# Mutating a nanobody against the TrpR-like protein YerC/YecD

The target was the TrpR-like protein YerC/YecD from the Terrabacteria group.

Target sequence: MTSKLNDENIEFLYDAILELRDKEECYKFFEDLCTINELKSISQRIVVARMLTEKNVYSDIVAATGASTATISRVNRSLSYGAGGYDEIFKRLNEKKREK

Starting nanobody, numbered sequentially rather than by an antibody scheme: DVQLQASGGGSVQAGGSLRLSCVASQNISNFFSVGWYRQVPGSQRERVALIVGGRIIYAGSVEGRFTISRDNAKNSIYLQMNNLKPEDSAVYYCRAGENKVYWGQGTQVTVSS

A model of the two together, with the target as the first chain:
Amino acid sequence: MTSKLNDENIEFLYDAILELRDKEECYKFFEDLCTINELKSISQRIVVARMLTEKNVYSDIVAATGASTATISRVNRSLSYGAGGYDEIFKRLNEKKREK
Amino acid sequence: DVQLQASGGGSVQAGGSLRLSCVASQNISNFFSVGWYRQVPGSQRERVALIVGGRIIYAGSVEGRFTISRDNAKNSIYLQMNNLKPEDSAVYYCRAGENKVYWGQGTQVTVSS
Repeated sequence: MTSKLNDENIEFLYDAILELRDKEECYKFFEDLCTINELKSISQRIVVARMLTEKNVYSDIVAATGASTATISRVNRSLSYGAGGYDEIFKRLNEKKREK
Repeated sequence: DVQLQASGGGSVQAGGSLRLSCVASQNISNFFSVGWYRQVPGSQRERVALIVGGRIIYAGSVEGRFTISRDNAKNSIYLQMNNLKPEDSAVYYCRAGENKVYWGQGTQVTVSS
């Protein structure tokens, strides 16, 4: 097991996210769920993750995203030692774009 | 795989202009990032210009002189290079990224003083 998440509240969050069907529903749900700063922070981490998988150096990632080097290092650790979630989702996103 | 074909290099006097083109084998709107890098023999490739999402970043040495753009209808990425200097001489590579990074074959730019 790559995760020790057993909090029922966290499981409920995942169930709710899996019900989202399109971007319009994502906009509504995350606008209600998150502050604007929280959403910006989460979206920044995804862009950082993508740039790291594209082998960009930290200074270019800072220039492109405004993320701190601490944030970049944390995301890099997740890519190296995490559950593989970024890689799996990025692969699916690439496959969908090619099919359309 | 994605194929990138770079062109437009050549020789020019200092102060001159060149426009590099890079044509992709698939729709460039599918790439998260597109850009231009350059390499002088014996050095590592360095970023010249990169489009990431809706943001553009330039190397400090070319800002104000170079402009990157893309044309989704033509599946093309461009680098307009104005006021060229001898230190801009290099092989220029286009780059496109999604989950994997793709490189063009490079085009030589030579700037004479």

All structures, and the effect of every mutation, were inferred from predictions rather than measured.

## 1. N99G

The first mutant removed the side chain of N99 in the binder's CDR3. The starting design could not be placed reliably on the target, so the asparagine's contacts were unknown.

Predicted affinity rose sharply, and this mutant became the template, the best design so far and the base for further mutations. The G99 backbone formed a hydrogen bond to target E54. Glycine's small size and flexibility probably let the loop approach the target helix closely.

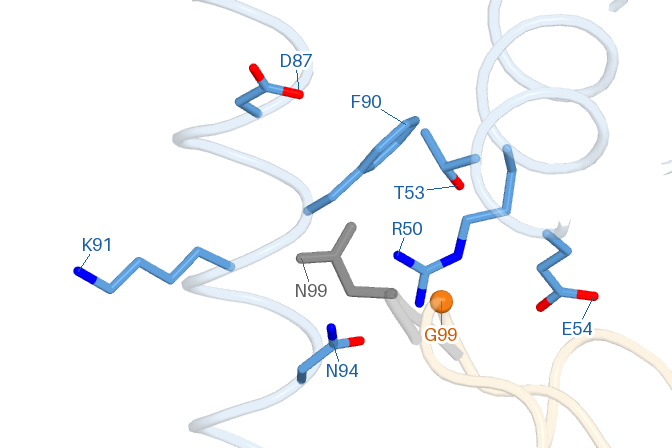
N99G near target R50, T53, E54 and N94, with the old side chain in gray, the new residue in orange and the target in blue. These views use one predicted model apiece and draw its polar contacts as dashes; the description keeps to bonds found in a majority of the models.

## 2. N30D

In the binder's CDR1, N30 lay against target K97 and shared a backbone hydrogen bond with it.

The calculation was indifferent to aspartate, and the template stayed as it was. D30 kept both contacts, and a negative charge beside the lysine brought no evident gain.

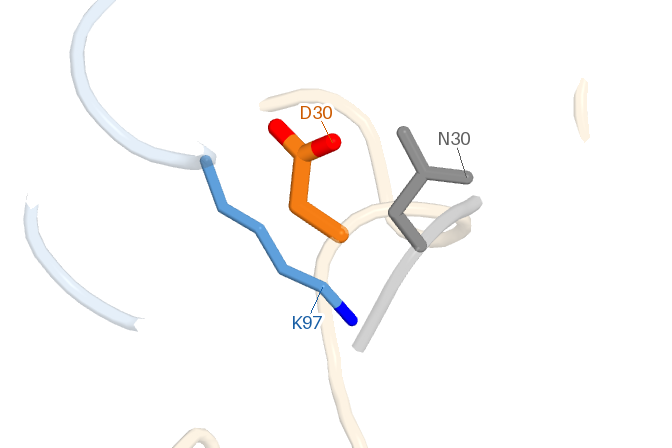
N30D beside target K97.

## 3. S33I+G99A

Both binder residues hydrogen-bonded to target E54, S33 from CDR1 and G99 through its backbone.

The pair was strongly disfavored by the calculation and was dropped. No dependable binding arrangement remained. Isoleucine lacks serine's hydroxyl, and alanine's methyl may have crowded the loop, but the two effects could not be separated.

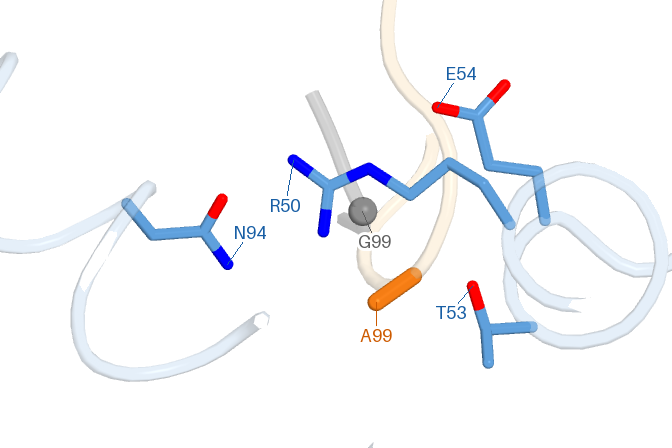
G99A overlaid on the template's pose, with target R50, T53, E54 and N94.

## 4. G99R

This mutant put a long, positively charged side chain on binder position 99, whose backbone bonded to target E54.

Predicted affinity fell steeply, so the template kept glycine. The model could no longer place the binder with confidence. Although arginine could in principle pair with glutamate, it fared poorly here, as asparagine had, suggesting that space or backbone shape mattered more than charge.

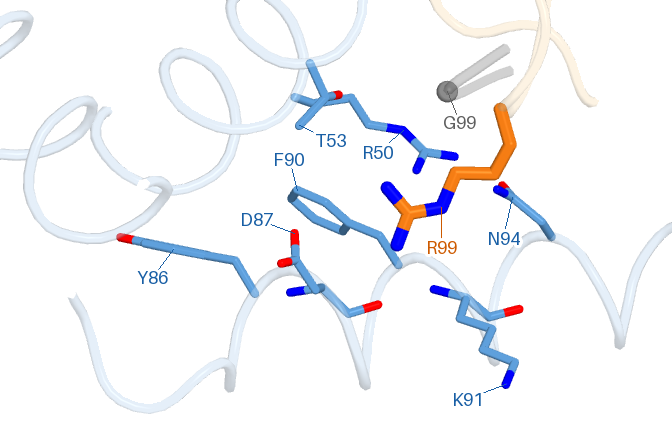
G99R overlaid on the template's pose, among target R50, T53, Y86, D87, F90, K91 and N94.

## 5. R55Q+I57K

In CDR2, binder R55 hydrogen-bonded to the backbone of target A64, while binder I57 rested against target D60, A63 and A64.

By the model, the mutant was much less likely to bind, and it was set aside. Its position on the target was uncertain. Lysine probably suited the two nonpolar alanines poorly despite the nearby aspartate, though losing the arginine may also have contributed.

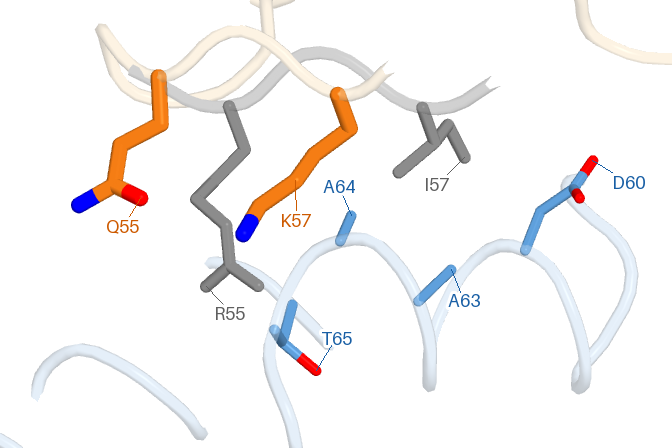
R55Q and I57K with target D60, A63, A64 and T65.

## 6. N30H+F32W+L50N

Binder N30 contacted target K97, and binder F32 sat against target V47, R50, M51 and E54. L50, in CDR2, only grazed target M51 and N56.

These mutations were predicted to weaken binding greatly, and none was kept. No trustworthy complex emerged. Tryptophan may have been too large for the phenylalanine's site, but either of the other changes could have been responsible.

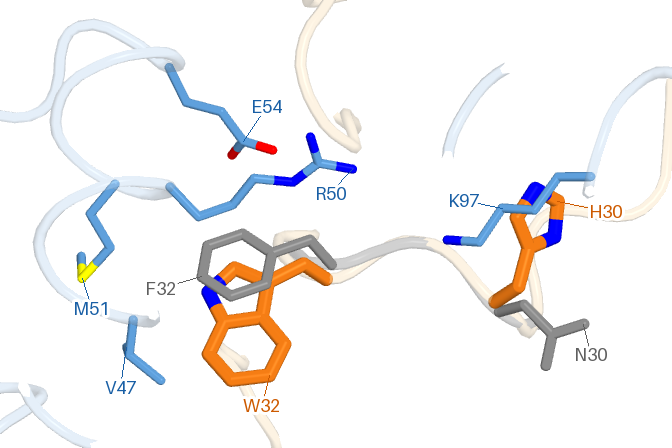
F32W and N30H overlaid on the template's pose, with target V47, R50, M51, E54 and K97.

## 7. G54E+R55K+E98L

Binder G54 had no consistent target contact, and binder R55 bonded to the backbone of target A64. In CDR3, E98 made backbone hydrogen bonds to target R50, E54 and N94.

The calculation favored this mutant, and all three mutations entered the template. Binder L98 leaned against target K97 in place of the earlier bonds, binder K55 touched target A64 without a hydrogen bond, and the binder's new E54 found no steady partner. Binder N30's hydrogen bond rearranged to engage the backbone of target K97.

Leucine plausibly suited the hydrocarbon stretch of that lysine while removing a negative charge near target E54. Its share of the gain was not isolated.

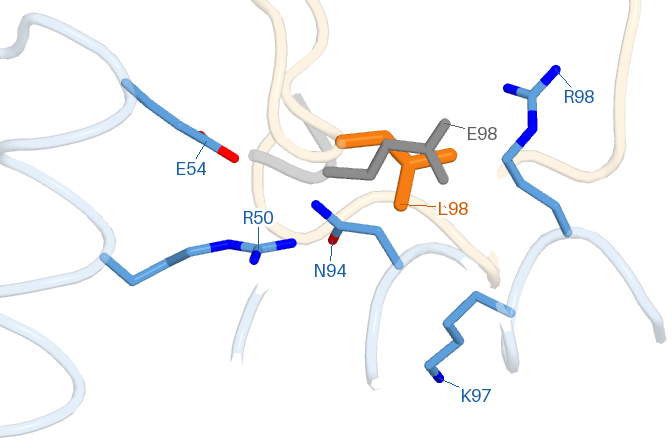
E98L with target R50, E54, N94, K97 and R98.

## 8. S29T

S29, in the binder's CDR1, made only glancing contact with target K97.

Predicted affinity held about level, and serine was retained. Threonine touched the lysine just as lightly, so its extra methyl apparently had little to engage at this edge of the interface.

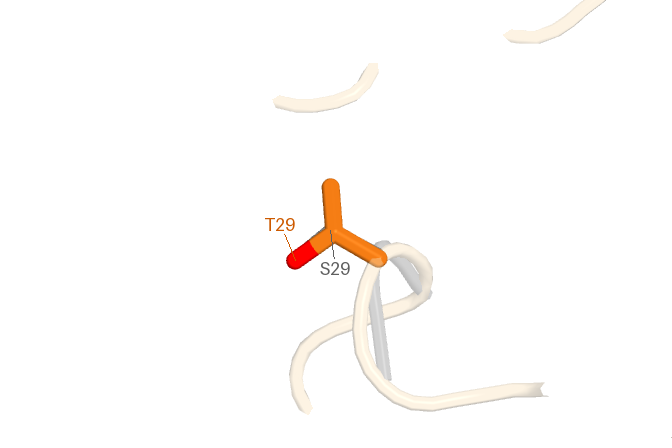
S29T, with no target residue close enough to be drawn.

## 9. G97A

This mutation added a methyl group to binder G97, a CDR3 residue that brushed target E54.

It was neither favored nor disfavored by the calculation, leaving the template unchanged. A97 pressed more closely against target E54 and binder L98 reached target N94, but binder S33 lost its hydrogen bond to that glutamate. The gains and the loss may have cancelled.

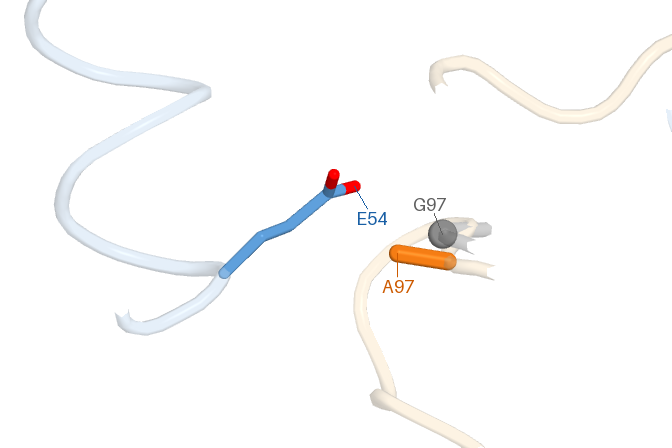
G97A beside target E54.

## 10. S33R+I57P+G97L

Binder S33 hydrogen-bonded to target E54, which binder G97 touched lightly. Binder I57 covered target D60, A63 and A64.

A large fall in predicted affinity followed, and the mutant was discarded. The model found no reliable placement. Two bulky side chains could have crowded target E54, while proline could have distorted the CDR2 strand.

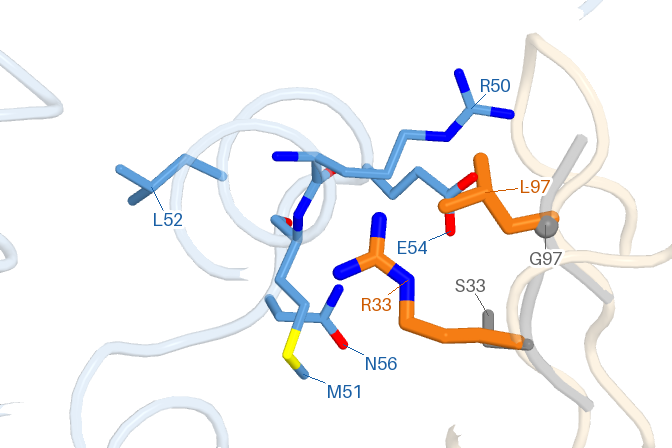
S33R and G97L overlaid on the template's pose, with target R50, M51, L52, E54 and N56.

## 11. F32L+Y102F

In this template, binder F32 lay across target R50, M51 and E54, and Y102 in CDR3 just reached target R98.

The pair was predicted to weaken binding and was not carried forward. L32 kept only the R50 contact, F102 remained marginal, and binder V52 gained contact with target A64. The likeliest cost was that leucine covered less of the helix than the aromatic ring had, although the missing tyrosine hydroxyl could not be excluded.

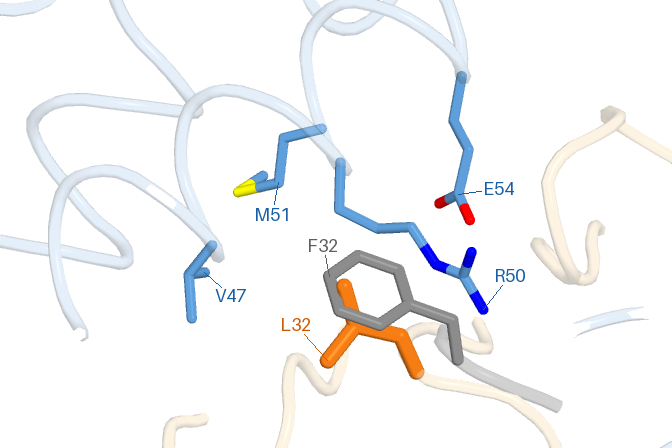
F32L with target V47, R50, M51 and E54.

## 12. V34M+G53L

Neither V34 in the binder's CDR1 nor G53 in its CDR2 made a lasting contact with the target.

This mutant was more likely to bind, by the model, and became the template. M34 still had no steady target contact, and L53 only skimmed target V47. Nearby, however, binder F32 gained contact with target V47, and binder V52 with target A64. The benefit may have been indirect, through better positioning of these neighbors, and could not be assigned to either mutation alone.

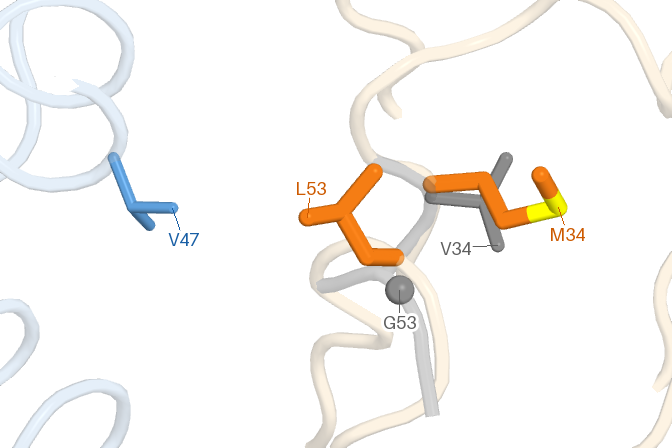
G53L and V34M with target V47.

## 13. N30D+I57V+V101P

Binder N30 lay against target K97 and bonded to its backbone. Binder I57 touched target D60, A63 and A64, and V101 in CDR3 rested on target E54.

Predicted binding was essentially unchanged, so the template stood. D30 kept its contact without the hydrogen bond, V57 reached only A63, and P101 touched target E54 and K55. New hydrogen bonds joined binder Y37 to target D60 and binder K55 to the backbone of target A64, perhaps offsetting the losses.

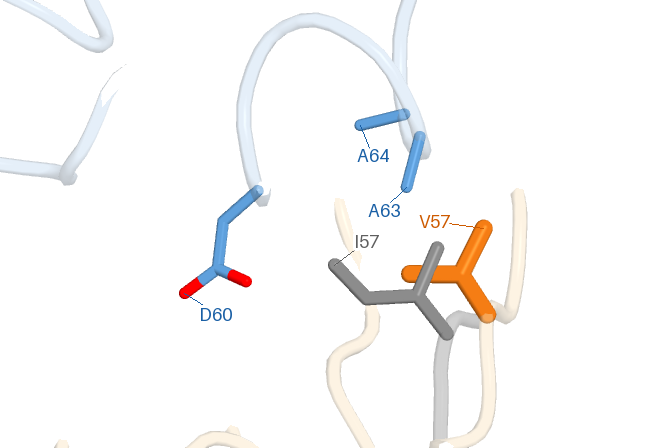
I57V with target D60, A63 and A64.

## 14. I28V+N30D+V101P

Binder I28, in CDR1, had no regular target partner. Binder N30 and V101 contacted target K97 and E54, respectively.

The calculation showed no real preference, and the mutations were not adopted. V28 stayed out of the interface, D30 again lost the hydrogen bond, and P101 again added target K55. Together with the previous mutant, this suggested that positions 30 and 101 tolerated replacements of similar size.

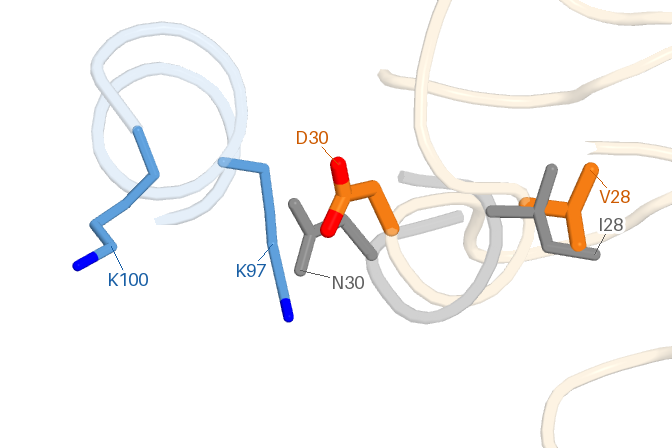
N30D and I28V with target K97 and K100.

## 15. F32L+G99N+V101G

All three binder residues met target E54, G99 through a backbone hydrogen bond. F32 also spanned target V47, R50 and M51.

The combination was heavily disfavored by the calculation and was left behind. The binder no longer had a well-defined placement. Restoring asparagine at position 99 reversed the first mutation and might have been enough, while the smaller residues at 32 and 101 probably removed packing as well.

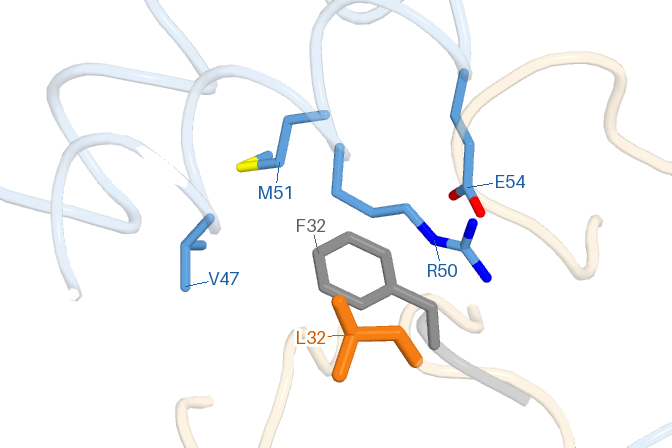
F32L overlaid on the template's pose, with target V47, R50, M51 and E54.

## 16. S33E+V52P+G99P

Binder S33 and G99 each hydrogen-bonded to target E54, and binder V52 nestled against target M51 and A64.

By the model, binding became far less likely, and the template was retained. The complex was too uncertain to yield contacts. Glutamate at 33 may have been repelled by target E54. Proline, which restricts the backbone and has no amide hydrogen to donate, could have disrupted either of the other sites.

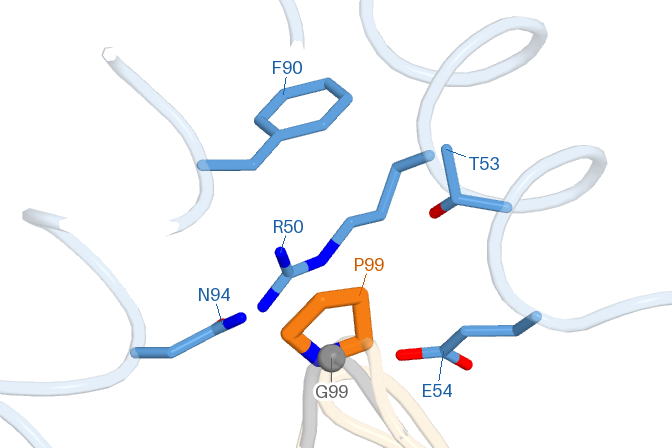
G99P overlaid on the template's pose, with target R50, T53, E54, F90 and N94.

## The final design and the target's preferences

The best design was mutant 12, carrying V34M+G53L+G54E+R55K+E98L+N99G. Its predicted affinity was far above that of the start, and its modelled interface was moderately confident.

Final sequence: DVQLQASGGGSVQAGGSLRLSCVASQNISNFFSMGWYRQVPGSQRERVALIVLEKIIYAGSVEGRFTISRDNAKNSIYLQMNNLKPEDSAVYYCRAGLGKVYWGQGTQVTVSS

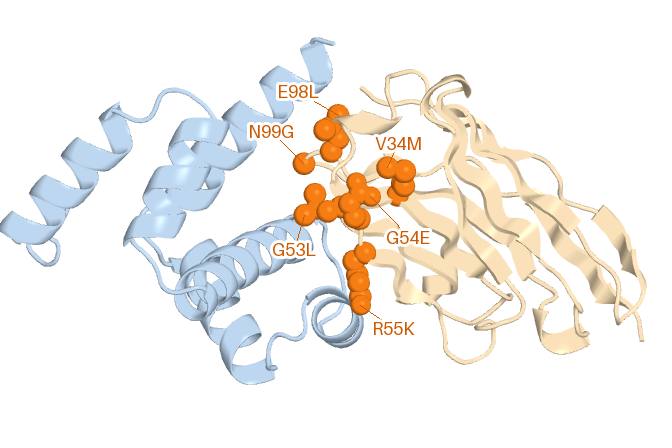
The final complex, with the target in pale blue, the binder in pale orange and side chains that differ from the start as orange spheres.

The predictions favored a binder that surrounded target E54 with hydrogen bonds. These came from binder S33 and the backbones of L98 and G99, while binder R95 bonded to the glutamate's backbone and V101 lay alongside. Glycine at 99 was the clearest preference, supported by single mutations. A small polar residue appeared to suit position 33, although it was only ever changed in combination.

Nonpolar side chains carried much of the rest. The binder's aromatic F32 covered target V47, R50, M51 and E54, its V52 met target M51 and A64, and its I57 met target D60, A63 and A64. Binder L98 lay against target K97. Polar contacts completed the interface: a salt bridge from framework R47 to target D60, and hydrogen bonds from binder N30 to the backbone of target K97 and from binder Y102 to target R98.

Modest changes at binder positions 28, 29, 30, 57, 97 and 101 were tolerated without gain. The calculation disfavored every mutant that replaced G99, as well as combinations that resized F32, put bulk or charge at 33, placed lysine at 57, or introduced proline at 52 or 57.